# Reading a nanobody interface on mycoredoxin

The target is mycoredoxin, a small redox protein, here from an unclassified member of the Caldilineaceae.

Target sequence: MSDQKDSQVVVYSTTWCPDCIMAKKVLDSMKVDYTDINIEQDPDAVETVLSINNGSRSVPTIVFADGSTLTEPSVVVLRNRIEELSLAG

Starting nanobody: QVQLQESGGGLVQAGGSLRLSCAVSGSFSRIILMGWYRQAPGKQREFVASILLDGTTLYRDSVKGRFTISRDNAKNTVYLQMNSLKPEDTAVYYCNADVNYDDNYYYSGNYWGQGTQVTVSS

Numbering runs sequentially along each chain rather than following an antibody scheme. The target's site spans a helical stretch from Asp44 to Ile52, strands carrying Val10, Tyr12 and Val63, and loops around Asp6, Asn54 and Asp66.

Every structure and effect on binding here is a computational prediction, not a measurement. Each variant mutates the incumbent, the best design so far, and is compared with it.

## 1. T56Y and L58G

When T56Y and L58G are applied, predicted binding weakens sharply. In the binder's CDR2, Thr56 rests on target Val10 and Ile37, and Leu58 covers Gln8, Val9 and Val10. The variant has no reliable placement. Tyrosine may crowd this strand surface, or glycine may leave it bare.

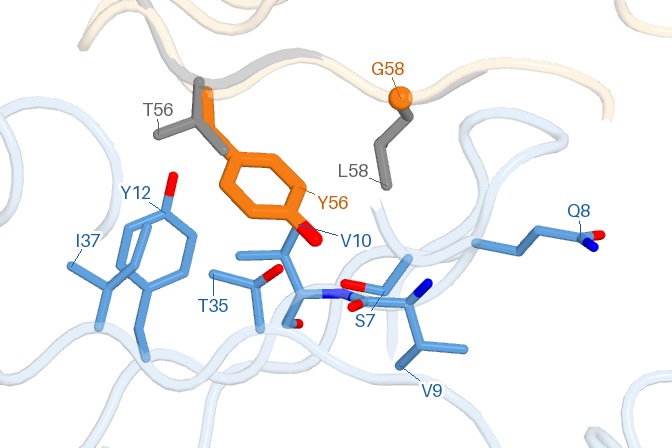
T56Y and L58G on the earlier pose near target Val10 and Ile37, with old side chains gray, new ones orange and target residues blue. Each close-up shows one of several predicted models, with close polar atoms joined by dashes; the text follows the consensus of the predictions, so the two can differ.

## 2. Y59L

Against the incumbent, Y59L likely ties on binding. This CDR2 position still touches target Asp6 and gains a backbone hydrogen bond with Ser7, while binder Asp61 loses its bond to target Gln8. The aromatic ring appears dispensable, but the incumbent stays.

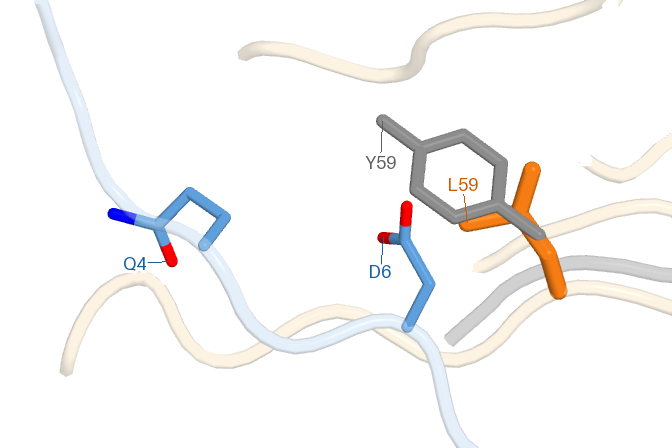
Y59L beside target Gln4 and Asp6.

## 3. R30K and Y59S

The R30K/Y59S mutant should bind less avidly than the incumbent. Arg30 in CDR1 forms a salt bridge with target Glu47, which the shorter lysine might reach poorly, and serine offers target Asp6 little surface. With no dependable pose, neither explanation can be preferred.

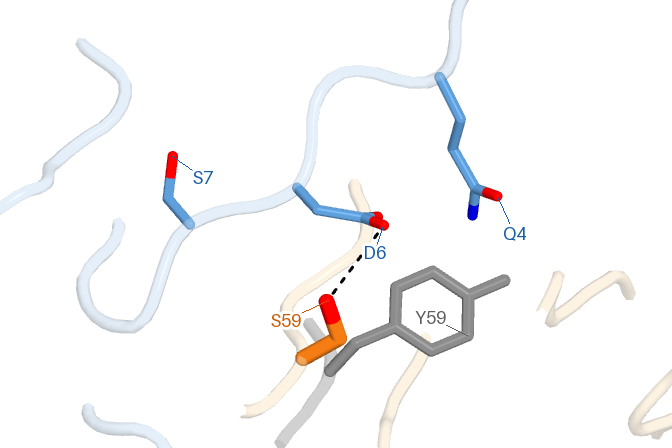
Y59S near target Asp6 and Ser7.

## 4. L53I and D54E

For L53I with D54E, the computed call on binding is strongly unfavorable. In CDR2, Leu53 leans on target Glu47, and Asp54 hydrogen-bonds to target Tyr12 and Thr48. The variant docks uncertainly. A longer acid could overshoot those partners, though isoleucine's branching may also interfere.

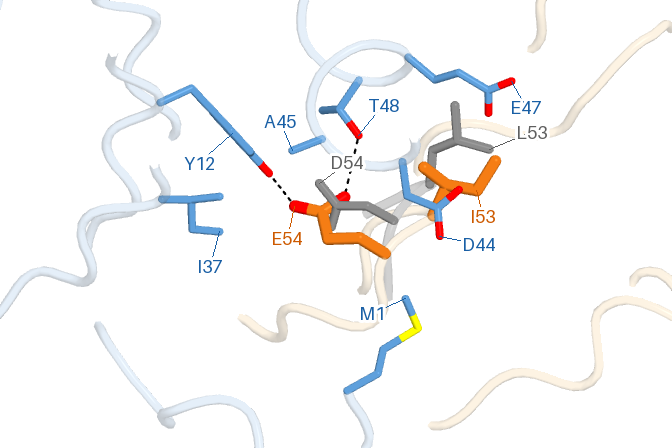
L53I and D54E near target Tyr12, Glu47 and Thr48.

## 5. L53F and L58D

Model output for L53F with L58D: severely impaired binding. No trustworthy complex emerges. Aspartate would put a charge against the target valines that Leu58 covers, a plausible cost, while phenylalanine adds bulk beside target Glu47.

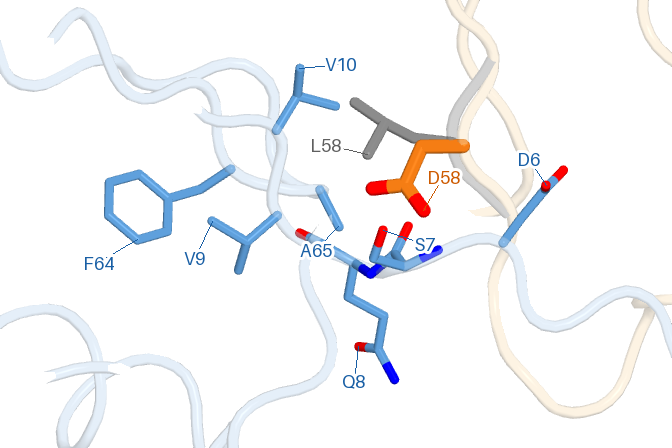
L58D on the earlier pose, by target Gln8, Val9 and Val10.

## 6. Y59R

When Y59R is applied, binding should strengthen. Arginine keeps the contact with target Asp6 and adds a salt bridge to it, although binder Asp61 and Lys64 lose hydrogen bonds. A backbone bond with target Ser7 also appears, as does a contact between Leu58 and target Val63. Y59L gains both and only ties, so charge pairing probably makes the difference. This variant becomes the incumbent.

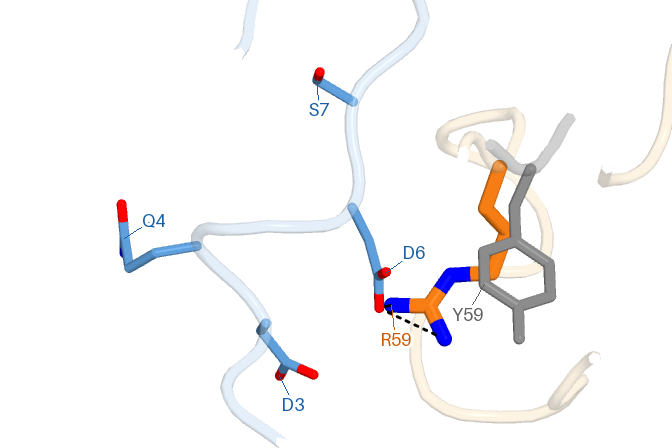
Y59R beside target Asp6 and Ser7.

## 7. T56A and L58T

Against the incumbent, T56A with L58T likely loses heavily on binding. Leu58 now reaches target Val63 and Phe64 as well as Gln8 through Val10. Both mutations shrink side chains over this largely nonpolar patch, which may explain why no convincing pose remains.

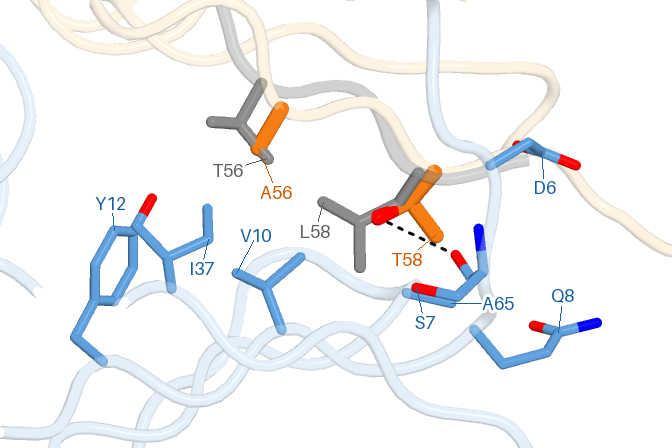
T56A and L58T near target Gln8, Val10 and Ile37.

## 8. I32Y and R59K

The I32Y/R59K mutant should bind more avidly than the incumbent. In CDR1, Ile32 touches only target Ser51, whereas tyrosine extends to Ile52. Lysine preserves arginine's contacts, including the salt bridge, and binder Asn100 settles against target Ser51. Broader helix coverage is a plausible cause, though neither mutation is isolated. Both carry forward.

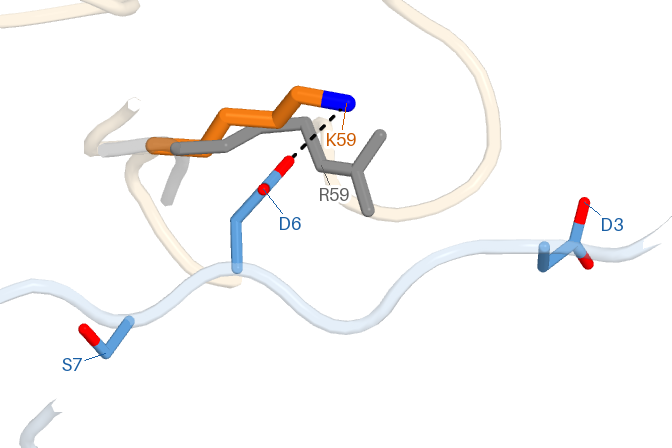
R59K beside target Asp6 and Ser7.

## 9. N100Y

For N100Y, the predicted effect on binding is strongly unfavorable. Asn100 in CDR3 hydrogen-bonds to both the side chain and backbone of target Ser51. A bulky ring probably cannot reproduce that compact polar fit, and the variant's placement becomes uncertain.

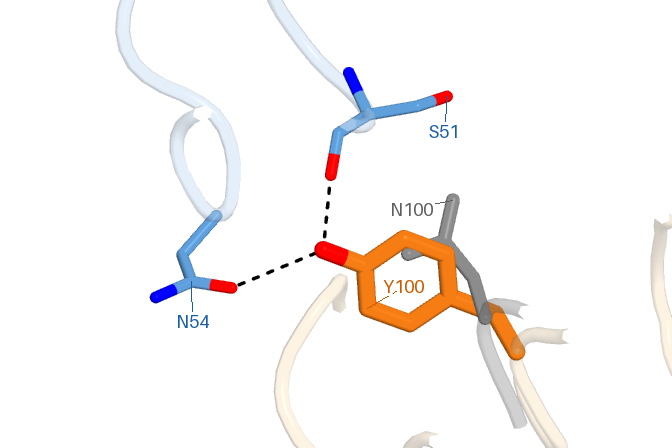
N100Y near target Ser51 and Asn54.

## 10. L33G and K59Y

Model output for L33G with K59Y: greatly impaired binding, with no reliable pose. Leu33 in CDR1 touches target Gly67, and Lys59 pairs with target Asp6. Tyrosine gives up that charge pair, but the starting design docks with Tyr59, so glycine loosening CDR1 may contribute.

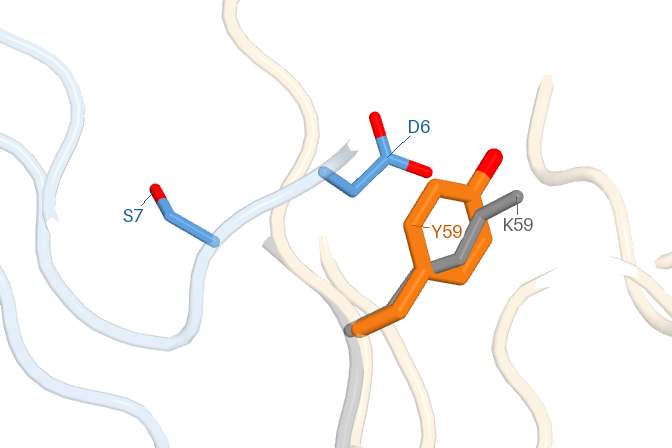
K59Y on the earlier pose, near target Asp6 and Ser7.

## 11. L58Y

When L58Y is applied, predicted binding weakens markedly. No credible pose is found. This mutation stands alone, so it suggests that the space leucine fills between target Val10, Val63 and Phe64 cannot take a larger, rigid ring with a polar tip.

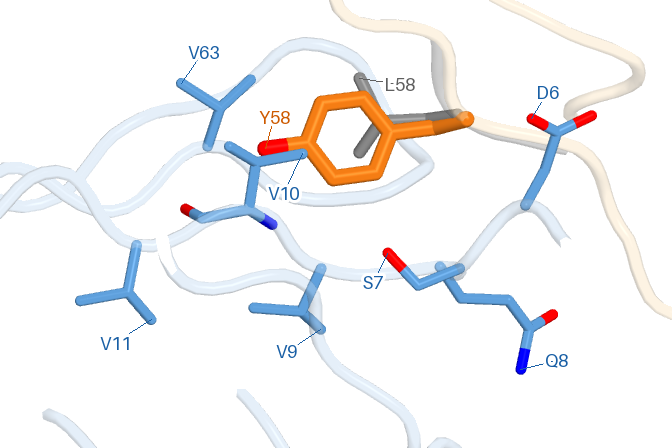
L58Y on the earlier pose, by target Val9, Val10 and Val63.

## 12. L53I and N100P

Against the incumbent, L53I with N100P likely loses badly on binding. Proline lacks the amide side chain that bonds to target Ser51, and isoleucine reshapes the contact with target Glu47. The pose is unresolved. The proline is suspect given N100Y, but L53I is never tested alone.

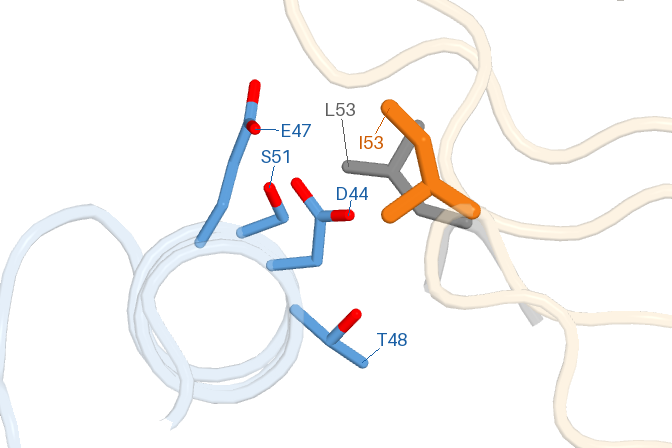
L53I near target Glu47 and Thr48.

## 13. L53H and Y105N

The L53H/Y105N mutant should bind far less avidly than the incumbent. Tyr105 in CDR3 hydrogen-bonds to target Glu47 and lies across Leu50, Ser51, Asn54 and Gly55. Asparagine probably cannot span that surface, and histidine puts a polar ring by target Glu47. Without a firm pose, their shares are unknown.

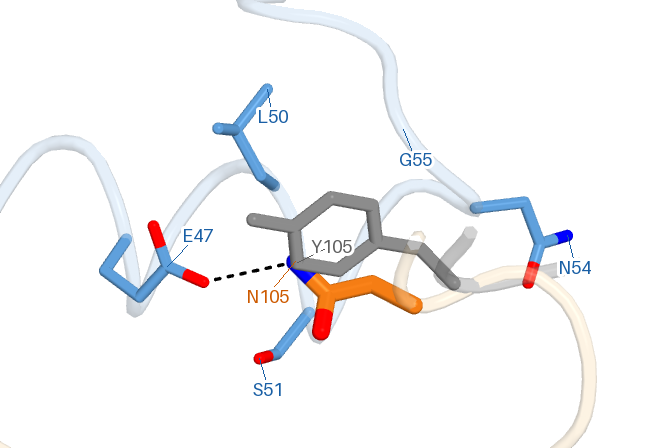
Y105N near target Glu47, Leu50 and Ser51.

## 14. T57P and K59Y

For T57P with K59Y, the computed call on binding is strongly unfavorable. The nanobody adopts a different pose. Thr57 in CDR2 grazes target Ser7 and Val10, but proline has no consistent contact, and Tyr59 merely brushes target Pro43. Proline may distort CDR2 just as the salt bridge to target Asp6 disappears.

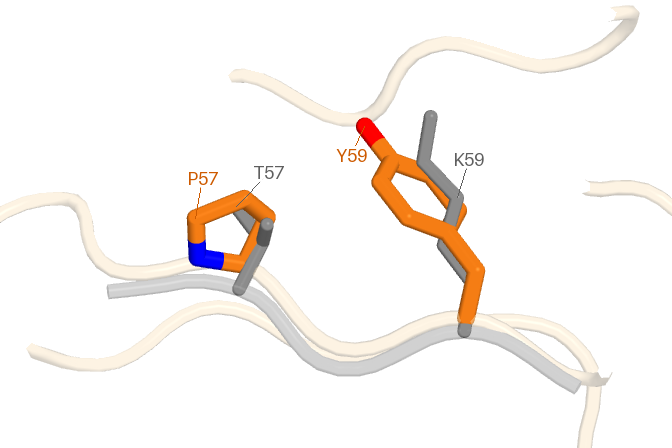
T57P and K59Y with the old binder laid onto the new pose, where no target residue is close enough to draw.

## 15. L33N and Y106R

Model output for L33N with Y106R: improved binding. Asn33 gives up leucine's contact with target Gly67, and Arg106 in CDR3 only skims target Asn54, as tyrosine does. The contacts do not explain the gain. Both mutations enter the incumbent.

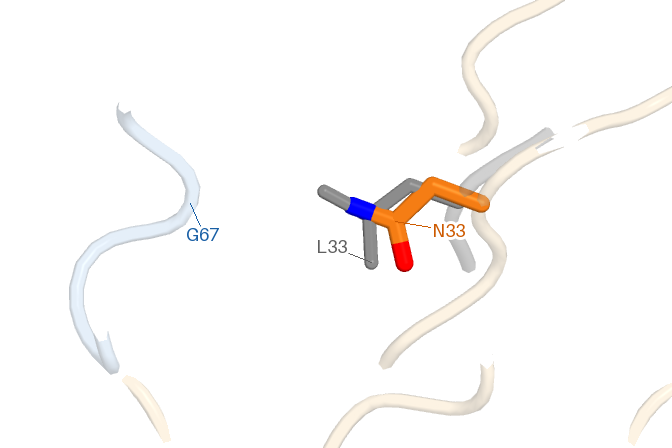
L33N near target Gly67.

## 16. L53T and T57R

When L53T and T57R are applied, binding should weaken greatly. In this incumbent, Thr57 touches target Gln4 and hydrogen-bonds to the Lys5 backbone. Arginine bonds to Gln4 instead, while Thr53 hardly reaches target Glu47. Binder Asp54 and Lys64 also lose hydrogen bonds, suggesting that CDR2 and its neighbors sit less snugly.

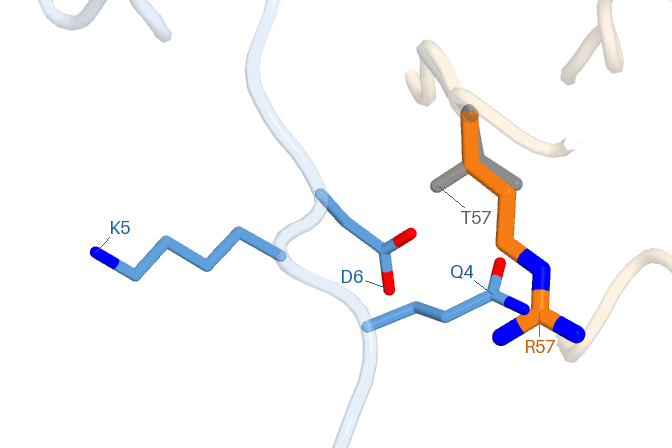
T57R near target Gln4, Lys5 and Asp6.

## 17. L52I and L58K

Against the incumbent, L52I with L58K likely loses by a wide margin on binding. Leu52 in CDR2 nestles against target Tyr12, Thr48 and Val63, next to the patch under Leu58. The variant has no dependable pose. Altered branching or a charge among the target's valines could each disrupt the fit.

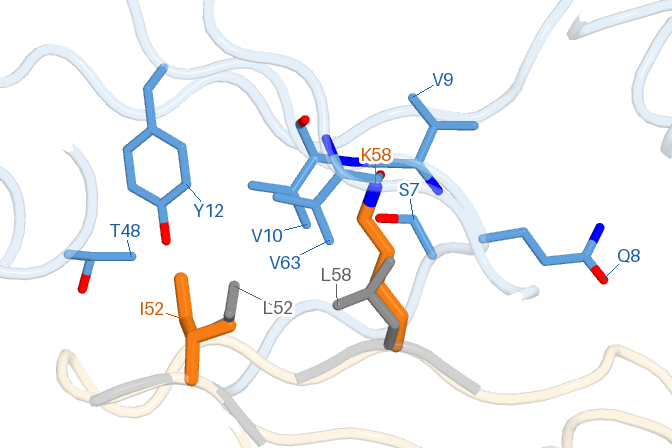
L52I and L58K on the earlier pose, by target Val10, Tyr12 and Val63.

## 18. Y32Q

The Y32Q mutant should bind far less avidly than the incumbent. Glutamine gains a hydrogen bond to the target Ser51 backbone but loses Ile52, while binder Asn100 loses its own bond to that backbone. The new bond seemingly comes at a neighbor's expense and fails to replace the ring's coverage.

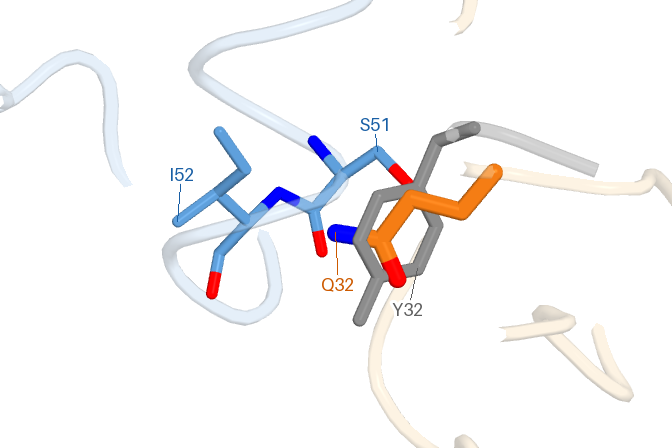
Y32Q beside target Ser51 and Ile52.

## What the target wants

The best design is variant 15, which differs from the start by I32Y, L33N, Y59K and Y106R. Its interface is modelled with confidence, and its predicted binding is far better than the start's.

Final nanobody: QVQLQESGGGLVQAGGSLRLSCAVSGSFSRIYNMGWYRQAPGKQREFVASILLDGTTLKRDSVKGRFTISRDNAKNTVYLQMNSLKPEDTAVYYCNADVNYDDNYRYSGNYWGQGTQVTVSS

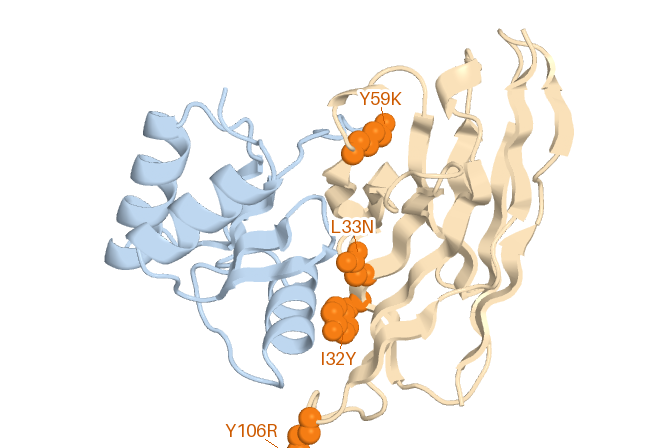
The final complex, with the target pale blue, the binder pale orange and side chains that differ from the start as orange spheres.

The predictions favor a closely fitted CDR2. Binder Leu58 covers the target's strand valines, and every replacement tried there accompanies a large predicted loss. Leu52, Leu53, Asp54, Thr56 and Thr57 also seem worth keeping, though they change only in pairs of mutations. Binder position 59 favors a positive side chain facing target Asp6.

Along the target helix, the predictions favor an aromatic ring at binder position 32 and a compact amide at 100, both meeting target Ser51. On less direct evidence, they favor Arg30 and Tyr105 at target Glu47. Asn33 and Arg106 help as a pair, for reasons unknown.

The changes to avoid, by these predictions, are extra bulk at binder positions 58 and 100 and trading the ring at 32 for a polar chain. Shrinking or charging position 58, and placing proline or glycine in the contact loops, also look risky.